Interviewer: The target is the Homologous-pairing protein 2 winged helix domain-containing protein: MADSQANSVPRQPGEPPPEQVYAEMNPCEPYSVSNIVDTFEDTSRWTVQRRLNTLVEDGKISKKKHGENRVSYWIPK

The starting antibody Fv, numbered sequentially along each chain, is: VH: QVQLVQSGAEVKKPGSSVKVSCKVSGGSIRYLTLNWVRQAPGQGLEWMGRIFPSDGDTNYAQKFQGRVTITADESTSTAYMELSSLRSEDTAVYYCARDSNDYPSDIWGQGTMVTVSS VL: DIQMTQSPSSLSASVGDRVTITCQASQDIDSSLNWYQHKPGKAPNLLISDATKLATGVPSRFSGSGSGTHFTFTISSLQPEDIATYYCQHDDFYSPSTFGQGTKLEIK

Folding the sequences together gives this model.
Amino acid sequence: MADSQANSVPRQPGEPPPEQVYAEMNPCEPYSVSNIVDTFEDTSRWTVQRRLNTLVEDGKISKKKHGENRVSYWIPK
Amino acid sequence: QVQLVQSGAEVKKPGSSVKVSCKVSGGSIRYLTLNWVRQAPGQGLEWMGRIFPSDGDTNYAQKFQGRVTITADESTSTAYMELSSLRSEDTAVYYCARDSNDYPSDIWGQGTMVTVSS
Amino acid sequence: DIQMTQSPSSLSASVGDRVTITCQASQDIDSSLNWYQHKPGKAPNLLISDATKLATGVPSRFSGSGSGTHFTFTISSLQPEDIATYYCQHDDFYSPSTFGQGTKLEIK
């Protein structure tokens, strides 16, 4: 059954799906949240972080925390 | 619809510990980020820490480092916040709050009053 | 941990007034700042995320602006139900988060 809202609810500006964030990444290249945010004109840093977290949980990308409270993300081989 | 239901009020003695639970219904706890926030009488909101249940990673405010432990149990969809070495200034209402995919801390539990008195 | 300083600590305004509250971070936090409304006996309510993004169901009279270290929260036309304490919060997802000390808003 479809979404209970009207016929469908258009995606709000600044709310790209995880697949769109994934599409901005090249395999085996490390990215920071800021690197990804810069590719979107209307998407907040917080939204991008949530999308990256979803991709990590789905097994589509990897992350590494550095000792400087920095996190890198990449598509594994 | 996601809801956060917290355990009931507690009265504790100084030097003891308290463990407050936060049950998540209407969704999986694994993919949430859960925060714990408290408010002492006459004081403002104070962030205590968060857990990322998918990998168990935690992050605590420096003030509570060493006294707070946040855990999650996916099998019961419940997160826990344990605060040890209680003092009278730990008397407060304790809240859990979840982050969503698009918003930080947009759903909050009802709060749990913890009273520390001799 | 980052310190968040709100100004003013309290204020009184009339229905229909424009209300402005500011928040200053001890270091550059980009736009990683949220605004909450908190009424006694209730859980805090998210109004604005990421400095400017209005949360779902929040009336359009609420707005936020700023980046870096200086942030502003505005109620364009104060309503009676807006009596509350307002908090800013730094939250960048991974670092420890911090609330400001709060601003108590009263109707005169």

Designer: All structures and binding outcomes here are computed predictions, not measurements.

Interviewer: What happens in the first step, heavy-chain Y103->K with light-chain Y94->F?

Designer: A predicted loss. Heavy-chain Y103 only grazes target E15 and W46, while light-chain Y94 rests on target V71 and Y73 and hydrogen-bonds to Y73. Phenylalanine lacks the hydroxyl for that bond, but the variant has no reliable pose, and either swap could be responsible.

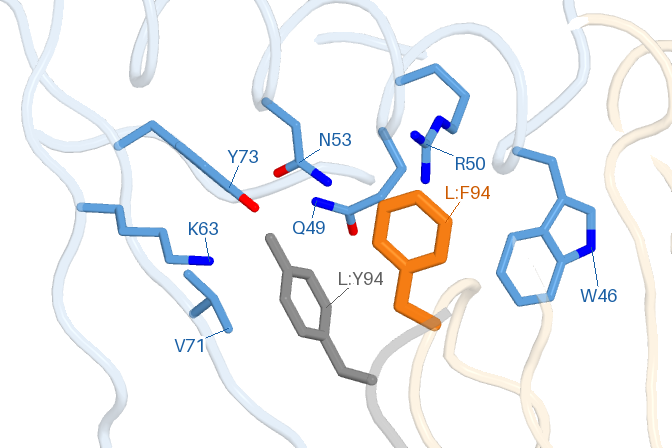
Light-chain Y94->F near target V71 and Y73, with the old side chain gray, the new one orange and target residues blue. These views use one predicted model apiece and draw its polar contacts as dashes; a bond that most other predictions lack is treated as absent in the text.

Interviewer: And heavy-chain N101->F with Y103->W?

Designer: This pair also brings a predicted loss. In CDR-H3, the backbone of N101 hydrogen-bonds to target R51. Extra aromatic bulk may crowd the loop, though the new placement is too uncertain to tell.

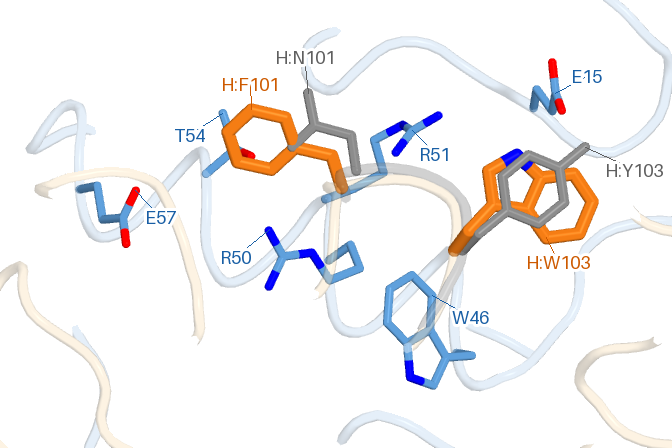
Heavy-chain N101->F and Y103->W, overlaid on the earlier pose near target E15, W46 and R51.

Interviewer: What about heavy-chain N101->V with D102->Y?

Designer: The result is a predicted loss, with no dependable pose. Heavy-chain D102 forms a salt bridge with target R51, despite lying against the like-charged E15. Tyrosine cannot keep that bridge, which may matter, as may the valine next door.

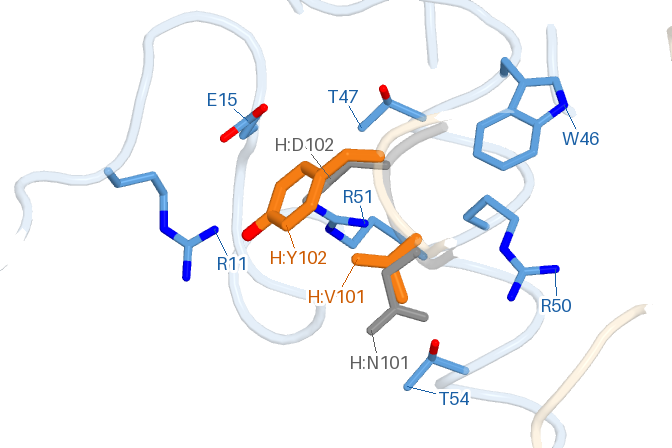
Heavy-chain N101->V and D102->Y, overlaid on the earlier pose near target E15, R50 and R51.

Interviewer: How does heavy-chain D55->M fare, in CDR-H2?

Designer: Predicted binding is essentially unchanged. The methionine trades a salt bridge with target K63 for packing against V56 and E57. Heavy-chain D57 switches from target K65 to K63, perhaps compensating. The starting design remains the running best.

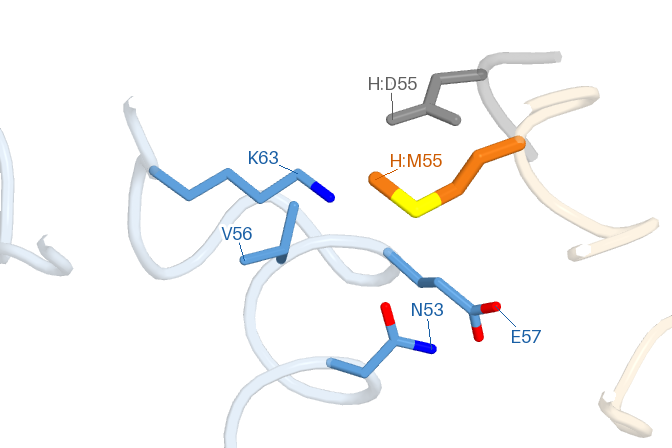
Heavy-chain D55->M near target V56, E57 and K63.

Interviewer: Next is heavy-chain D99->M with D102->W.

Designer: That gives a predicted loss. Heavy-chain D99 lies against target W46, and D102 pairs with target R51. Removing both negative charges may suit this arginine-rich helix poorly, but no trustworthy pose emerges to show it.

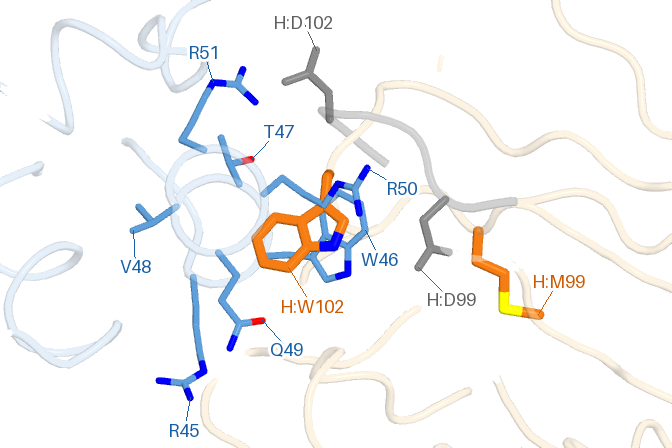
Heavy-chain D99->M and D102->W, overlaid on the earlier pose near target W46, R50 and R51.

Interviewer: What does light-chain F93->L do, in CDR-L3?

Designer: It brings a predicted gain and becomes the running best. Leucine keeps the phenylalanine's packing on target Q49, R50 and N53 and also reaches W46, so the smaller, branched side chain seems to fit the helix better. Hydrogen bonds appear from heavy-chain N101 to target R50 and from light-chain D92 to target Q49. Meanwhile, heavy-chain Y31 and S54 stop packing on target E57, and heavy-chain D55 loses its bridge to target K63.

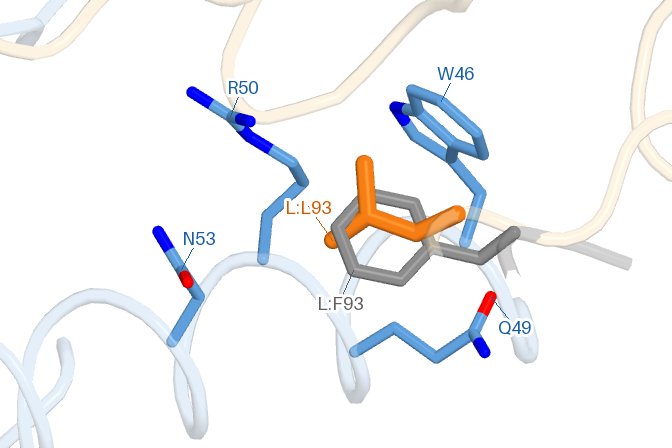
Light-chain F93->L among target W46, Q49, R50 and N53.

Interviewer: With that in place, what about light-chain D50->L?

Designer: A large predicted loss, leaving no reliable pose. This CDR-L2 aspartate sits against target S44 and R45 and hydrogen-bonds to the R45 backbone, at the start of the helix. Leucine's side chain cannot make that bond.

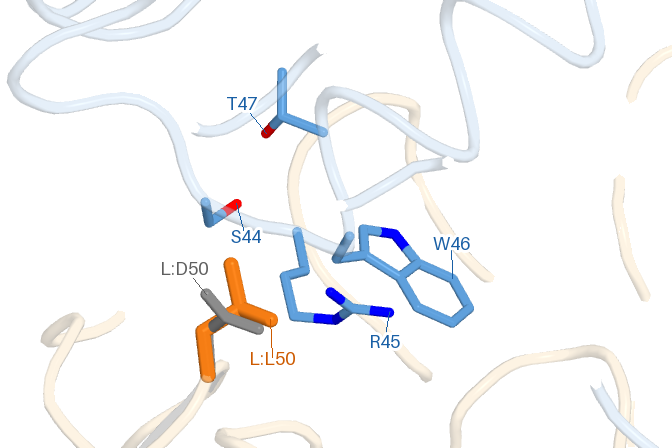
Light-chain D50->L, overlaid on the earlier pose near target S44 and R45.

Interviewer: And light-chain D50->R?

Designer: Again the predicted loss is large and the placement uncertain. Arginine would put a positive charge beside target R45. Together, these swaps suggest the site needs a small, negative hydrogen-bond acceptor, a common partner for the exposed backbone NH groups where a helix begins.

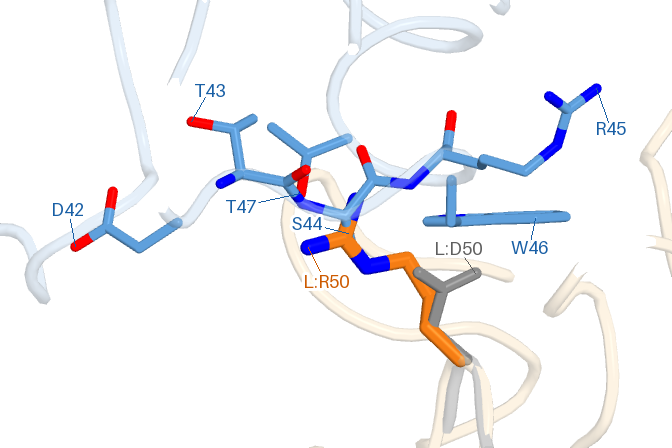
Light-chain D50->R, overlaid on the earlier pose near target S44, R45 and W46.

Interviewer: What comes of heavy-chain N101->D with light-chain D30->E?

Designer: A predicted gain, and both carry forward. Heavy-chain D101 turns the hydrogen bond with target R50 into a salt bridge and keeps its backbone bond to R51. In CDR-L1, the longer E30 retains the bridge to target R45 and adds a hydrogen bond to S34. The heavy-chain S100 backbone also bonds to target R50, though light-chain D1 comes near the like-charged target E68. Either swap could account for the gain.

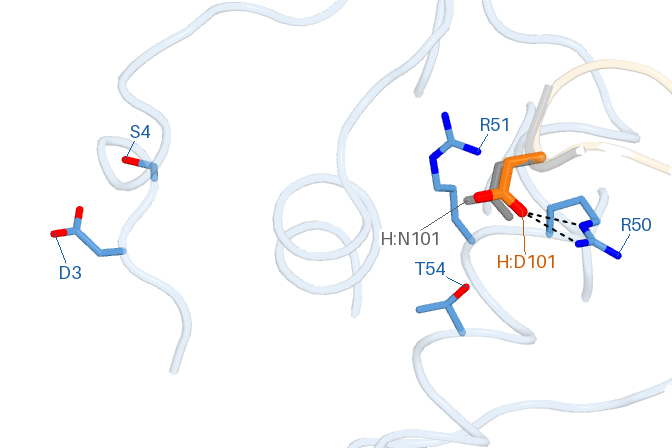
Heavy-chain N101->D near target R50 and R51.

Interviewer: How about heavy-chain G27->Y with light-chain D92->Q?

Designer: The pair yields a predicted gain and joins the running best. Heavy-chain position 27 has no lasting target contact before or after. Light-chain Q92 gives up the aspartate's hydrogen bond to target Q49 and merely brushes W46, Q49 and N69. Hydrogen bonds also vanish from heavy-chain T33 and S100 to target R50, and from light-chain S32 to target R45. The contacts don't explain this gain.

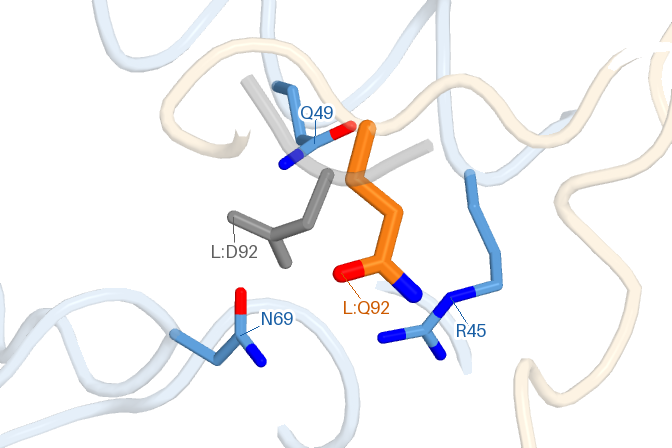
Light-chain D92->Q near target R45, Q49 and N69.

Interviewer: What follows from heavy-chain L32->I with D99->E?

Designer: A large predicted loss, with no convincing pose. Heavy-chain L32 only skims target R50, while D99 packs against target W46. Both swaps are chemically conservative, so altered branching or length may be the trouble, but their effects can't be separated.

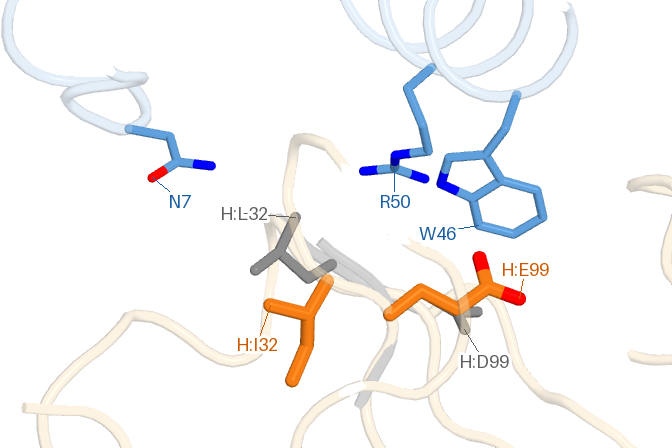
Heavy-chain L32->I and D99->E, overlaid on the earlier pose near target W46 and R50.

Interviewer: And light-chain P96->S?

Designer: It comes out as a predicted loss. Neither residue contacts the target consistently, so the cause is unclear. Proline's rigidity may help hold CDR-L3 in shape.

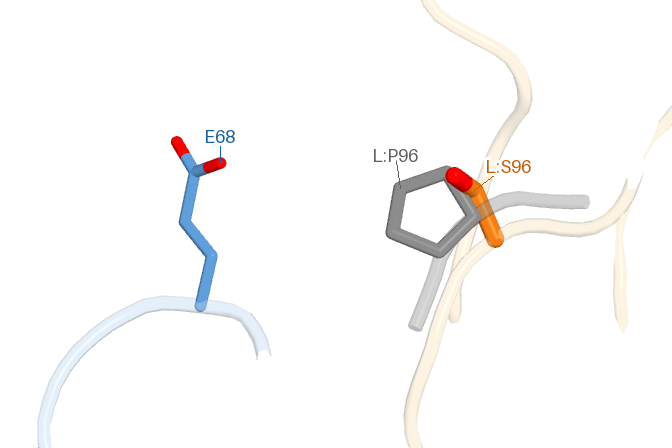
Light-chain P96->S, shown with target E68.

Interviewer: What does light-chain S32->D change?

Designer: It gives a predicted gain and is kept. Where serine hardly reaches target R45, aspartate packs against it and forms a salt bridge. Light-chain E30 and D50 are nearby, and the added charge probably completes an acidic setting for that arginine.

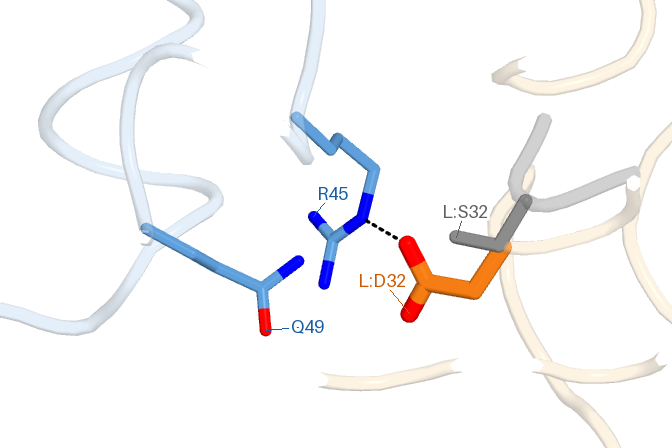
Light-chain S32->D near target R45 and Q49.

Interviewer: What about light-chain Q92->P with Y94->L?

Designer: A predicted loss. Light-chain Y94 now hydrogen-bonds to target N53 and lies across N53, K63, K65 and V71. Leucine packs only on V71, with a backbone bond to K65. Light-chain position 92 stays marginal as proline, and new contacts appear from heavy-chain Y27 and Y31 to target V9 and R11. Losing the tyrosine's broad coverage may be the cost, although proline could also distort the loop.

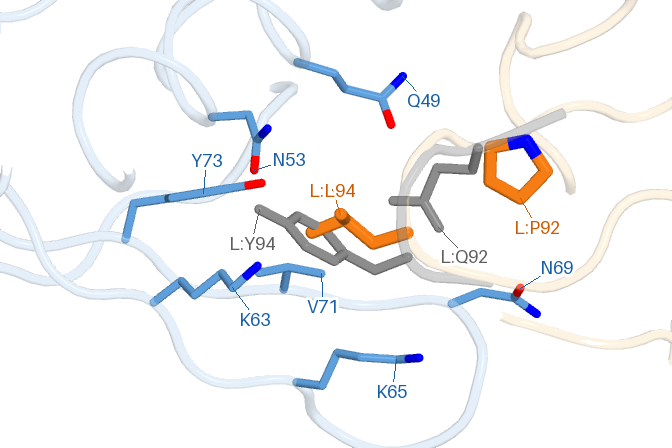
Light-chain Q92->P and Y94->L near target Q49, N53, K65 and V71.

Interviewer: How do light-chain D32->Y and D91->S fare?

Designer: Together they cause a large predicted loss. Tyrosine still packs on target R45 but has no salt bridge, while light-chain position 91 just grazes target W46 either way. The pose shifts, and heavy-chain D102 loses its contacts with target E15 and T47. This fits a preference for negative charge near R45, without isolating either swap.

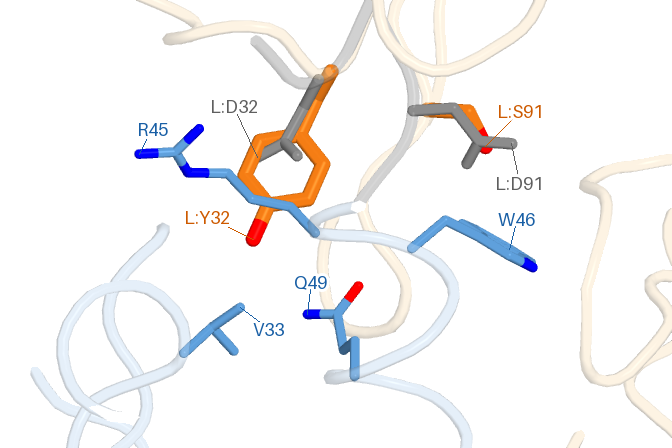
Light-chain D32->Y and D91->S near target R45 and W46.

Interviewer: And heavy-chain S100->R?

Designer: The predicted loss is large, and no reliable pose remains. The serine's backbone hydrogen-bonds to target W46. Arginine could in principle keep that bond, so its bulk, or its charge near target R50 and R51, is the likelier problem.

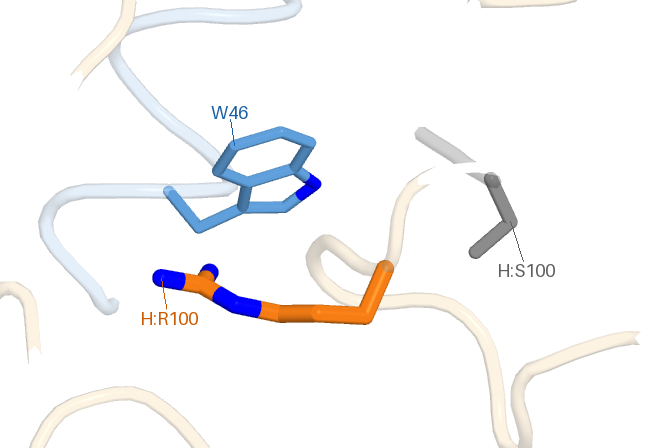
Heavy-chain S100->R, overlaid on the earlier pose beside target W46.

Interviewer: Which design comes out best overall?

Designer: The one with heavy-chain G27->Y and N101->D, plus light-chain D30->E, S32->D, D92->Q and F93->L. It shows a large predicted gain over the start, with a confidently modelled interface. Its sequence is: VH: QVQLVQSGAEVKKPGSSVKVSCKVSGYSIRYLTLNWVRQAPGQGLEWMGRIFPSDGDTNYAQKFQGRVTITADESTSTAYMELSSLRSEDTAVYYCARDSDDYPSDIWGQGTMVTVSS VL: DIQMTQSPSSLSASVGDRVTITCQASQDIESDLNWYQHKPGKAPNLLISDATKLATGVPSRFSGSGSGTHFTFTISSLQPEDIATYYCQHDQLYSPSTFGQGTKLEIK

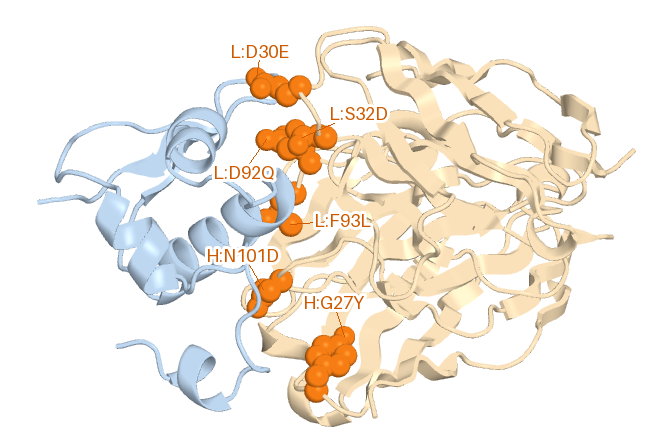
The whole final complex, with the target pale blue, the binder pale orange and side chains that differ from the start as orange spheres.

Interviewer: So what does this target want from a binder?

Designer: The predictions favor acidic side chains around the arginines of its helix. Light-chain E30, D32 and D50 surround target R45, with D50 bonding to its backbone, while heavy-chain D101 and D102 pair with target R50 and R51.

They also favor a close fit around target W46, supplied by heavy-chain R50, D99, P104 and a small S100, together with a compact hydrophobic leucine at light-chain 93. Light-chain Y94 offers a ring and a hydroxyl to target N53 and the neighboring strands. At the edge, heavy-chain F52 packs on target N53 and heavy-chain S54 bonds to target E57, while heavy-chain position 55 tolerates methionine.

The predictions argue against leucine or arginine at light-chain 50, arginine at heavy-chain 100 and serine in place of light-chain P96. Less certainly, since those swaps come in pairs, they discourage replacing light-chain Y94, adding bulk to CDR-H3 or removing the acids that face the target's arginines.